An arginine on a helix of the target, a monooxygenase from Pseudomonadota, puts a positive charge right beside a patch of aromatic and aliphatic side chains. The binder modelled against this site is an antibody Fv, with a heavy and a light chain.

The target sequence is: MHIVQINYRRPDMPKAEWEARYTDERARQFLDVPGLLWKIWLDGEEERLAGGIYLFADRASAEAYAGGPIVARMQANPDFAEVSVRVFAVRRRMSEITRAPIDFDRLAAE

The starting design is: VH: QVQLVQSGAEVKKPGSSVKVSCKASGGTFKIYSFSWVRQAPGQGLEYLGWIFNVNLYTKYNEKFKGRVTITADKSTSTAYMELSSLRSEDTAVYYCARGNGWNFVYDGGEIYWGQGTMVTVSS VL: DVVMTQSPLSLPVTLGQPASISCRSSQSLVDFFDYTDLYWFQQRPGQSPRRLIYKVSDRDSGVPDRFSGSGSGTDFTLKISRVEAEDVGVYYCMQGLLSPATFGQGTKLEIK

Predicted structure:
Amino acid sequence: MHIVQINYRRPDMPKAEWEARYTDERARQFLDVPGLLWKIWLDGEEERLAGGIYLFADRASAEAYAGGPIVARMQANPDFAEVSVRVFAVRRRMSEITRAPIDFDRLAAE
Amino acid sequence: QVQLVQSGAEVKKPGSSVKVSCKASGGTFKIYSFSWVRQAPGQGLEYLGWIFNVNLYTKYNEKFKGRVTITADKSTSTAYMELSSLRSEDTAVYYCARGNGWNFVYDGGEIYWGQGTMVTVSS
Amino acid sequence: DVVMTQSPLSLPVTLGQPASISCRSSQSLVDFFDYTDLYWFQQRPGQSPRRLIYKVSDRDSGVPDRFSGSGSGTDFTLKISRVEAEDVGVYYCMQGLLSPATFGQGTKLEIK
Repeated sequence: MHIVQINYRRPDMPKAEWEARYTDERARQFLDVPGLLWKIWLDGEEERLAGGIYLFADRASAEAYAGGPIVARMQANPDFAEVSVRVFAVRRRMSEITRAPIDFDRLAAE
Repeated sequence: QVQLVQSGAEVKKPGSSVKVSCKASGGTFKIYSFSWVRQAPGQGLEYLGWIFNVNLYTKYNEKFKGRVTITADKSTSTAYMELSSLRSEDTAVYYCARGNGWNFVYDGGEIYWGQGTMVTVSS
Repeated sequence: DVVMTQSPLSLPVTLGQPASISCRSSQSLVDFFDYTDLYWFQQRPGQSPRRLIYKVSDRDSGVPDRFSGSGSGTDFTLKISRVEAEDVGVYYCMQGLLSPATFGQGTKLEIK
């Protein structure tokens, strides 16, 4: 399992206007991402930071997303500044000890 | 530069299955999908589903209620679409397409189409 | 499913005249990053479909500049500034925001 970590500086606009962007339909677009198991949506609150933590079934899926079209849309929009994209392998044993919400046995069936 | 060649026309009876192949040649894209679209005579385009080359994940149009199965063979660069429990309304030209991502619709990149495969379902 | 509605469904045009095709979606096609997932396809008689336009207004490679796309949110337009004989065919709008991707009914462009 691999994680893609994405952070960016959100557009300079009123907070209420920014928050209106978070709709159910826009979240559902991510359900079509191949190999994505879940996404945690991040709010930097006062710091104009936003992003996500994405759990992928395997390295190939994580790298495909990181180099894929959704990330490209984000990078092409100048209103989304300081875009950071990083890919990590998940340390299974340490993550299990600290009760990470990850079903490591799911991949054994696939 | 990429070419998609589909298998030949088929005539089928109701209740049977059909499996259409789509072989890609040329190109070096690392991230792509094969998508399947059909067109009944005199009608518009209808999306069936796609398979992602990286991990072979699939997504289907739920309208087909599990009758469609999309697979791929990486070693031969060939995708397959199988439609089961055929009905007369499944008579259509079936197209495969290849693009730079899932759902063949991602921006700027090249999209390549197969020549189409006529499937006729008649009693 | 997102419903895509085209108008007109039949469009007879005199050579050299402009043509305009409307497309409306049942919901906004704007994603989280302000990308609008609206596409236009052309299908010439006896041929496979061909994408003309992505992201509302961006032409694919090799598409003549007489084709232009515009619109926002739920309302979109494809224009051909001067129709040529090779433009005969059926034109489809399509959304890619939510699975399944869905097409409009098609607009048949003919030379009268």

That arginine is target R73, and at the start it pairs with light D31 and D37. Numbering runs sequentially along each chain, without an antibody numbering scheme. All structures and binding effects here are inferred by computation, not observed in experiments. Each mutant is built on and compared with the reference, the best design up to that point.

## Light F32E

How would you characterise the impact of light F32E on the bound state?

It is predicted to be greatly destabilised. Light F32, in CDR-L1, nestles among target R21, Y22, W41 and F80, with a backbone hydrogen bond to R21. The mutant cannot be placed reliably, so its contacts are unknown. A charged glutamate is probably a poor substitute for a ring in such aromatic surroundings.

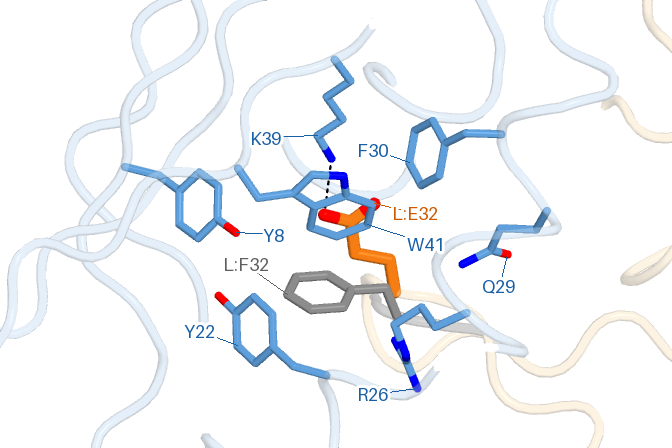
Light F32E is shown with the old side chain gray, the new one orange and target residues, including Y22, F30 and W41, blue. Only one of the repeated predictions is pictured each time, with dashes for its possible hydrogen bonds; the text goes by what most predictions agree on, which may be fewer bonds.

## Light D31S

If the binder carried light D31S, would its binding get stronger?

No, it is expected to weaken. The CDR-L1 aspartate forms a salt bridge with target R73, whereas serine only grazes target R26 and Q29. Nearby hydrogen bonds rearrange, with light Y35 gaining one to target R73 and light D34 losing one to target N77. Neutral contacts apparently cannot replace the charge pair.

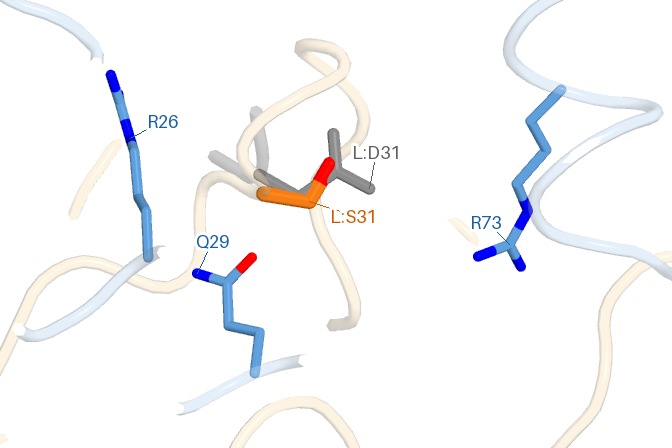
Light D31S is shown with target R26, Q29 and R73.

## Heavy G101N

Would the heavy G101N mutant bind more weakly than the reference, or more strongly?

More strongly, by prediction, and it becomes the reference. Neither residue makes a lasting target contact from this CDR-H3 position, so direct contacts do not explain the gain. Elsewhere, light V30 and F32 gain backbone hydrogen bonds to target Q29, and light D34 gains a salt bridge with target R26. Replacing a flexible glycine may steady the loop.

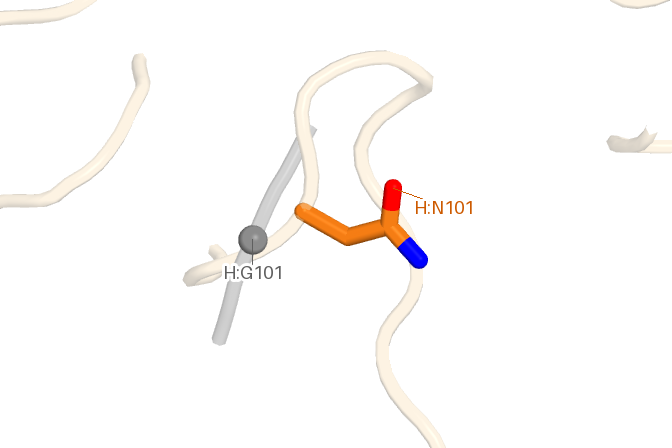
Heavy G101N is shown with no target residue near enough to draw.

## Heavy Y57F

Is heavy Y57F worth synthesising if the goal is tighter binding?

Probably not, as computed binding is about the same. Either ring at this CDR-H2 position rests against target P34 and G35. The tyrosine hydroxyl seems to add little in this reference, which stays unchanged.

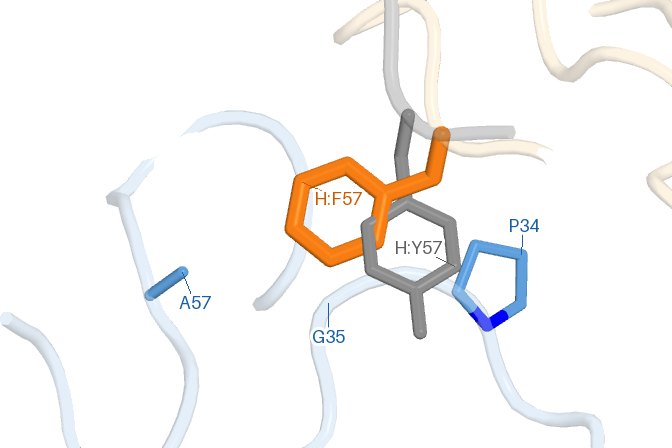
Heavy Y57F is shown beside target P34, G35 and A57.

## Light F33E

Is the light F33E mutant going to bind the target worse?

Yes, far worse, according to the prediction. Light F33, in CDR-L1, lies against target F30, I70, M74 and F80 and has a backbone hydrogen bond to target N77. Glutamate touches only target R73 and F80. Even with an arginine nearby, a carboxylate appears unable to make up for the ring's fit in this hydrophobic patch.

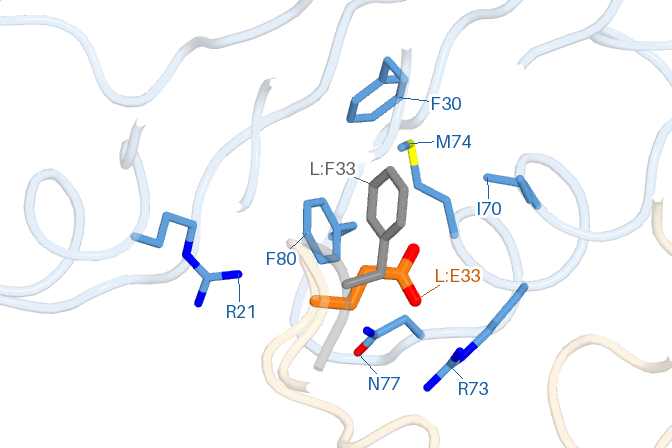
Light F33E is shown among target F30, I70, R73, M74, N77 and F80.

## Heavy V54Y

What does heavy V54Y do to the bound state?

It sharply destabilises the modelled complex. Valine and tyrosine both contact target A60 from CDR-H2, and light Y35 adds a contact with target N77, so the contacts leave the drop unexplained. The larger ring may be hard to accommodate where a compact valine fits.

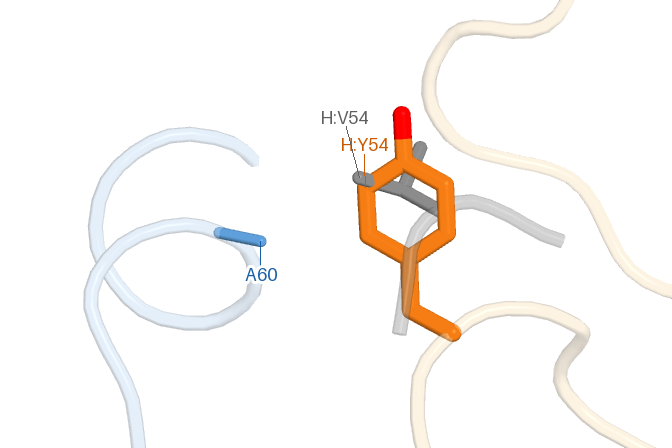
Heavy V54Y is shown next to target A60.

## Light D34M

Would binding get stronger with light D34M?

No, it is predicted to weaken. This CDR-L1 aspartate forms salt bridges with target R21 and R26, although it also sits near the negative charge of target D79. Methionine trades all of these for packing against target M13 and F80. Its neighbours shift too, with light F32 leaving target F80 and reaching target W18. The salt bridges seem to be worth more than the new packing and the relief from repulsion.

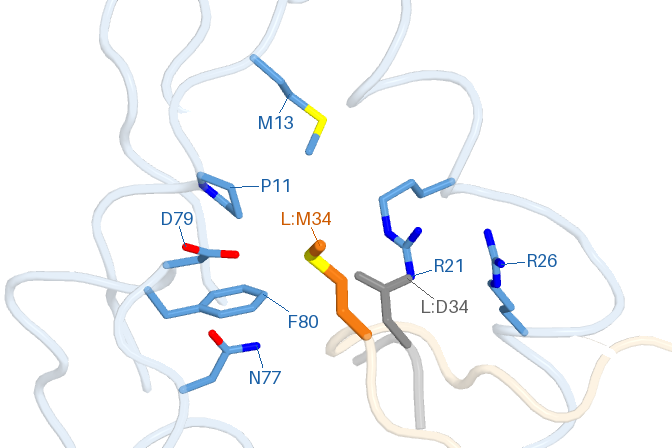
Light D34M is shown with target M13, R21, R26, D79 and F80.

## Light Y35W

Would light Y35W make binding weaker or stronger than in the reference?

Weaker, the calculation suggests. Light Y35, in CDR-L1, lies along target R73 and hydrogen bonds to its backbone. Tryptophan keeps the packing but loses the bond, and the backbone bonds from light V30 and F32 to target Q29 also disappear. Some packing is gained elsewhere, but the bulkier indole probably cannot reproduce the geometry of the tyrosine hydroxyl.

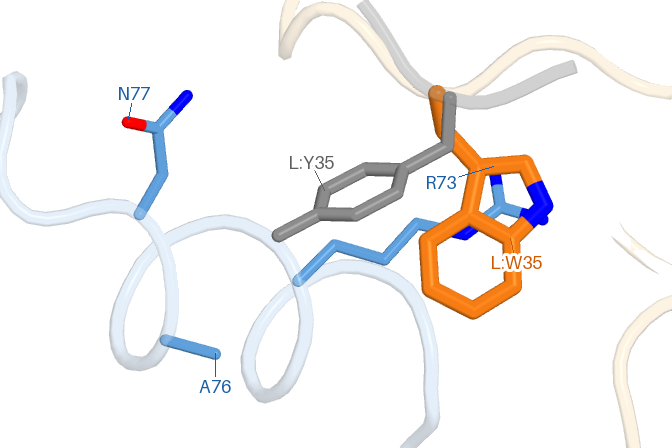
Light Y35W is shown beside target R73, A76 and N77.

## Light F33Y

Is light F33Y worth making for tighter binding?

Probably not, since predicted binding hardly changes, and the reference keeps phenylalanine. Tyrosine preserves the contacts with target F30, I70, M74 and F80 and the backbone bond to target N77. Set beside the glutamate result, this suggests that the patch favours an aromatic ring and tolerates an added hydroxyl.

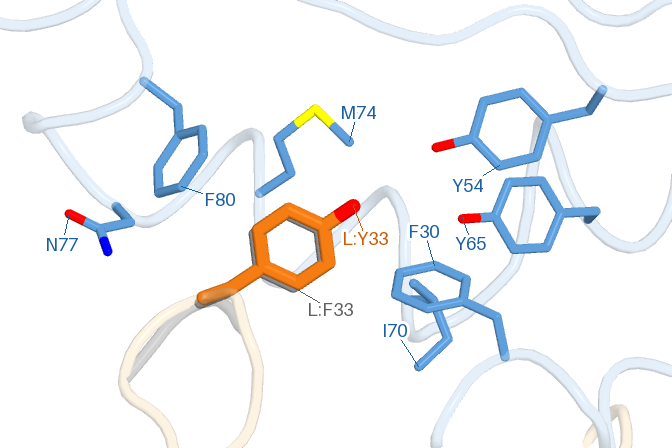
Light F33Y is shown among target F30, I70, M74, N77 and F80.

## Heavy F52Y

Is the heavy F52Y mutant going to bind worse?

No, it is expected to bind about equally, and the reference stands. Both rings sit against target P34 and A64 from CDR-H2, and the hydroxyl finds no hydrogen-bond partner on the target. Heavy D107 gains a contact with target R73, without evident benefit.

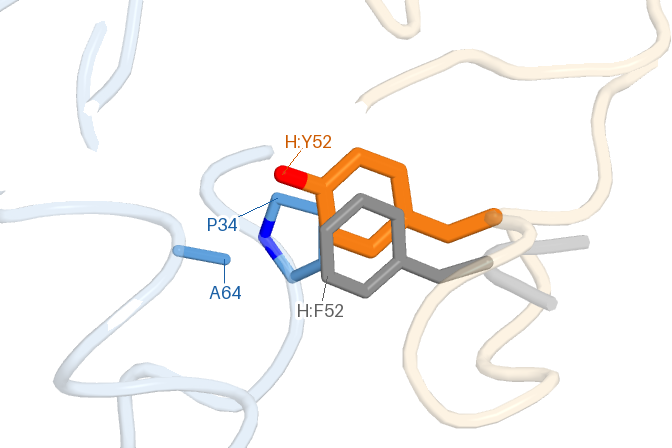
Heavy F52Y is shown with target P34 and A64.

## Heavy N55Y

How does heavy N55Y affect the bound state?

The computed bound state is destabilised. The CDR-H2 asparagine hydrogen bonds to target S61, while tyrosine bonds to the backbone of target A60 and leans on A60 and S61. Around it, heavy F52 loses contact with target A64, heavy V54 with target A60, and heavy W102 with target P69. The large ring seems to make room for itself at its neighbours' expense.

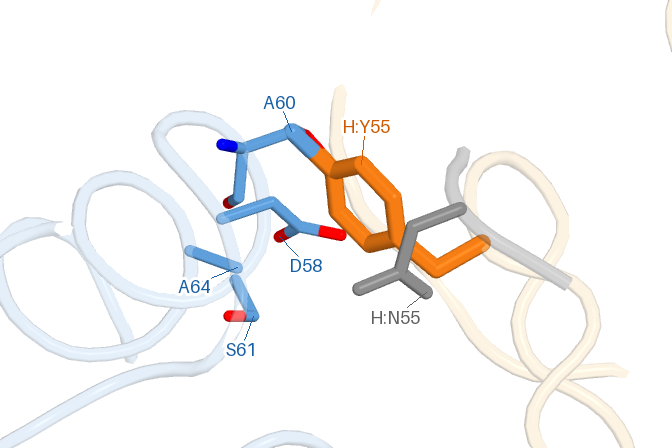
Heavy N55Y is shown near target D58, A60, S61 and A64.

## Heavy I31Y

If the binder carried heavy I31Y, would it bind more strongly?

Yes, predicted binding is much stronger, and this mutant becomes the reference. The CDR-H1 isoleucine has no persistent target contact in the outgoing reference, whereas tyrosine settles against target A64. Heavy Y57 also gains a hydrogen bond to target D58, while heavy N55 loses its bond to target S61. The longer, flatter side chain plausibly covers the helix surface that a small alanine leaves open.

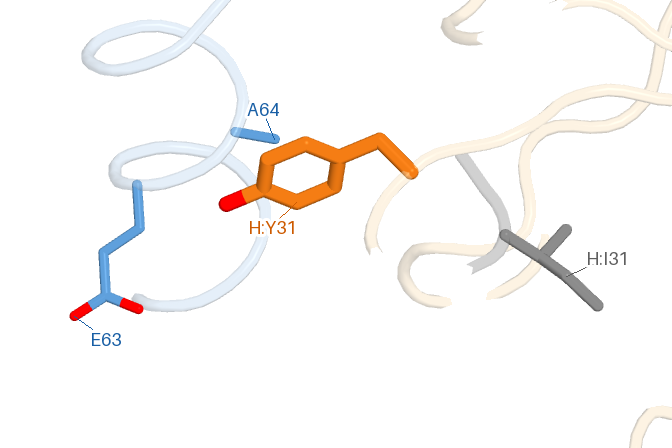
Heavy I31Y is shown beside target E63 and A64.

## Light A101H

Would the light A101H mutant bind more weakly or more strongly?

Probably neither, as modelled binding is roughly equal, and the mutation is not kept. Neither alanine nor histidine consistently reaches the target from this CDR-L3 position, which may explain the indifference. Changes elsewhere, such as light V30 switching its backbone bond from target Q29 to R26, have no clear net effect.

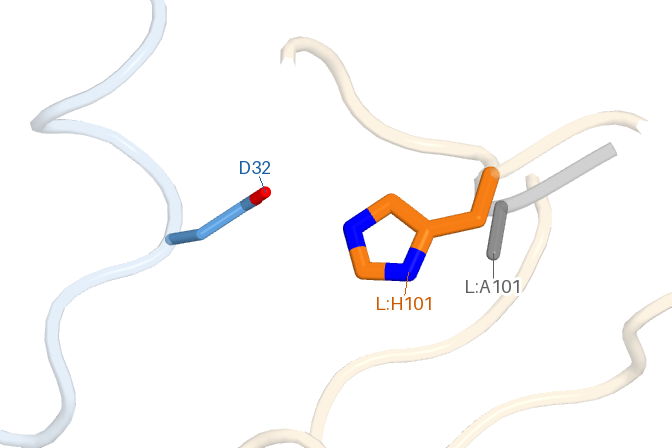
Light A101H is shown with target D32.

## Light S99E

Does light S99E merit synthesis if tighter binding is the aim?

Probably not, because predicted binding looks unchanged, and serine stays. The CDR-L3 serine only brushes target D32, while glutamate makes fuller contact, and light Y35 loses its bond to the backbone of target R73. Any gain from the extra contact may be offset by bringing like charges together.

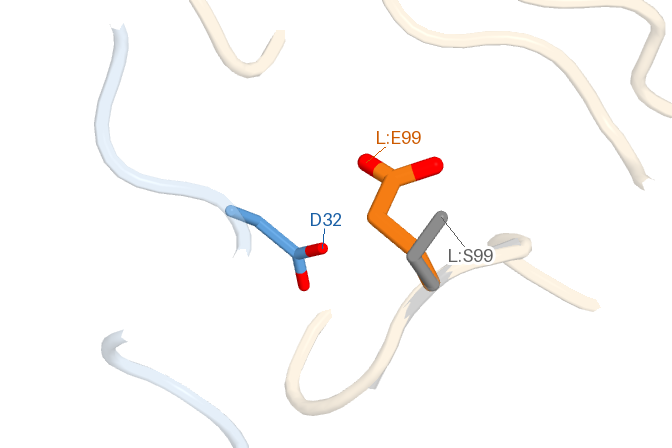
Light S99E is shown next to target D32.

## Heavy D107W

Is heavy D107W going to make binding worse?

Yes, it is predicted to be far worse. In the reference, this CDR-H3 aspartate forms a salt bridge with target R73. Tryptophan lies against the arginine but cannot balance its charge, and the backbone bonds from light V30 and F32 to target Q29 are lost. As with light D31S, the result suggests that target R73 prefers an acidic partner, though bulk may also matter here.

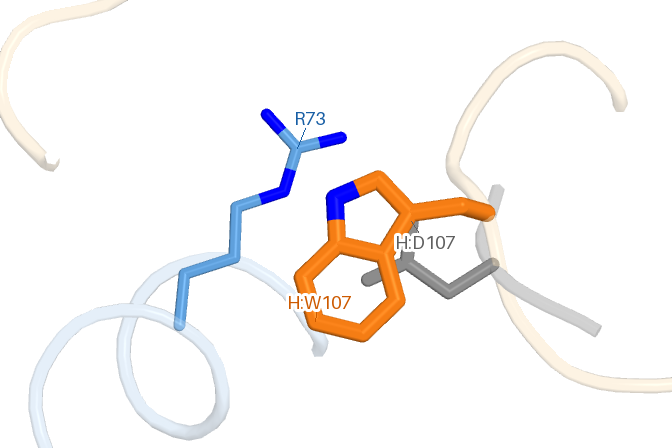
Heavy D107W is shown beside target R73.

## Light L97F

How would you describe the effect of light L97F on the bound state?

It is predicted to be stabilised, and the mutation is kept. From CDR-L3, leucine touches only target Q29. Phenylalanine spreads across target E25, R26 and Q29 and adds a backbone hydrogen bond to Q29. Among other shifts, heavy Y106 gains contacts with target I70 and R73, while heavy W102 loses target V33. The broad ring probably suits the aliphatic stems of the long polar side chains along this helix.

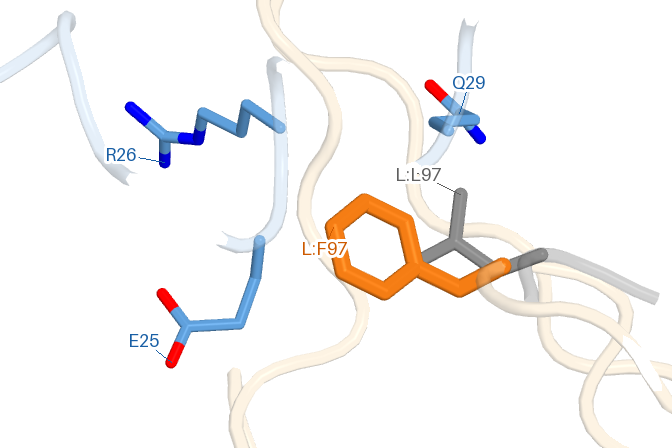
Light L97F is shown with target E25, R26 and Q29.

## The resulting design

The best design carries heavy G101N, heavy I31Y and light L97F, and is predicted to bind far better than the start.

Its sequence is: VH: QVQLVQSGAEVKKPGSSVKVSCKASGGTFKYYSFSWVRQAPGQGLEYLGWIFNVNLYTKYNEKFKGRVTITADKSTSTAYMELSSLRSEDTAVYYCARGNNWNFVYDGGEIYWGQGTMVTVSS VL: DVVMTQSPLSLPVTLGQPASISCRSSQSLVDFFDYTDLYWFQQRPGQSPRRLIYKVSDRDSGVPDRFSGSGSGTDFTLKISRVEAEDVGVYYCMQGFLSPATFGQGTKLEIK

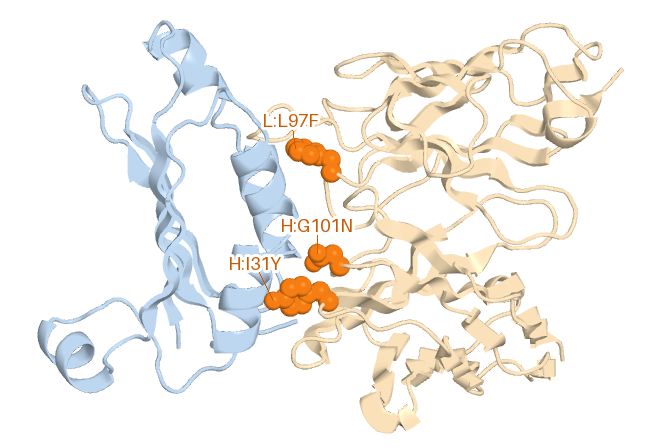
The whole final complex is shown with the target pale blue, the binder pale orange and the side chains that differ from the start as orange spheres.

## What does this target want from a binder?

The predictions favour aromatic rings at light 32 and 33, set into the hydrophobic surface around target F80. Phenylalanine suits both, and tyrosine does about as well at light 33. Around them, they favour aspartates facing the target's arginines: light D34 for target R21, and light D31 and heavy D107 for target R73, although the heavy D107 bridge does not appear in the final model. Tyrosine is preferred to tryptophan at light 35, where it bonds to the backbone of target R73.

They also favour tyrosine at heavy 31 over target A64, phenylalanine at light 97 along target E25, R26 and Q29, and asparagine over glycine at heavy 101, which touches target P69 in the final model. Either phenylalanine or tyrosine serves at heavy 52 and 57, around target P34, though those comparisons precede the hydrogen bond from heavy Y57 to target D58.

The changes expected to weaken binding are glutamate at light 32 or 33, neutral replacements for the aspartates at light 31, light 34 and heavy 107, and bulky tyrosines in place of the compact heavy V54 and N55.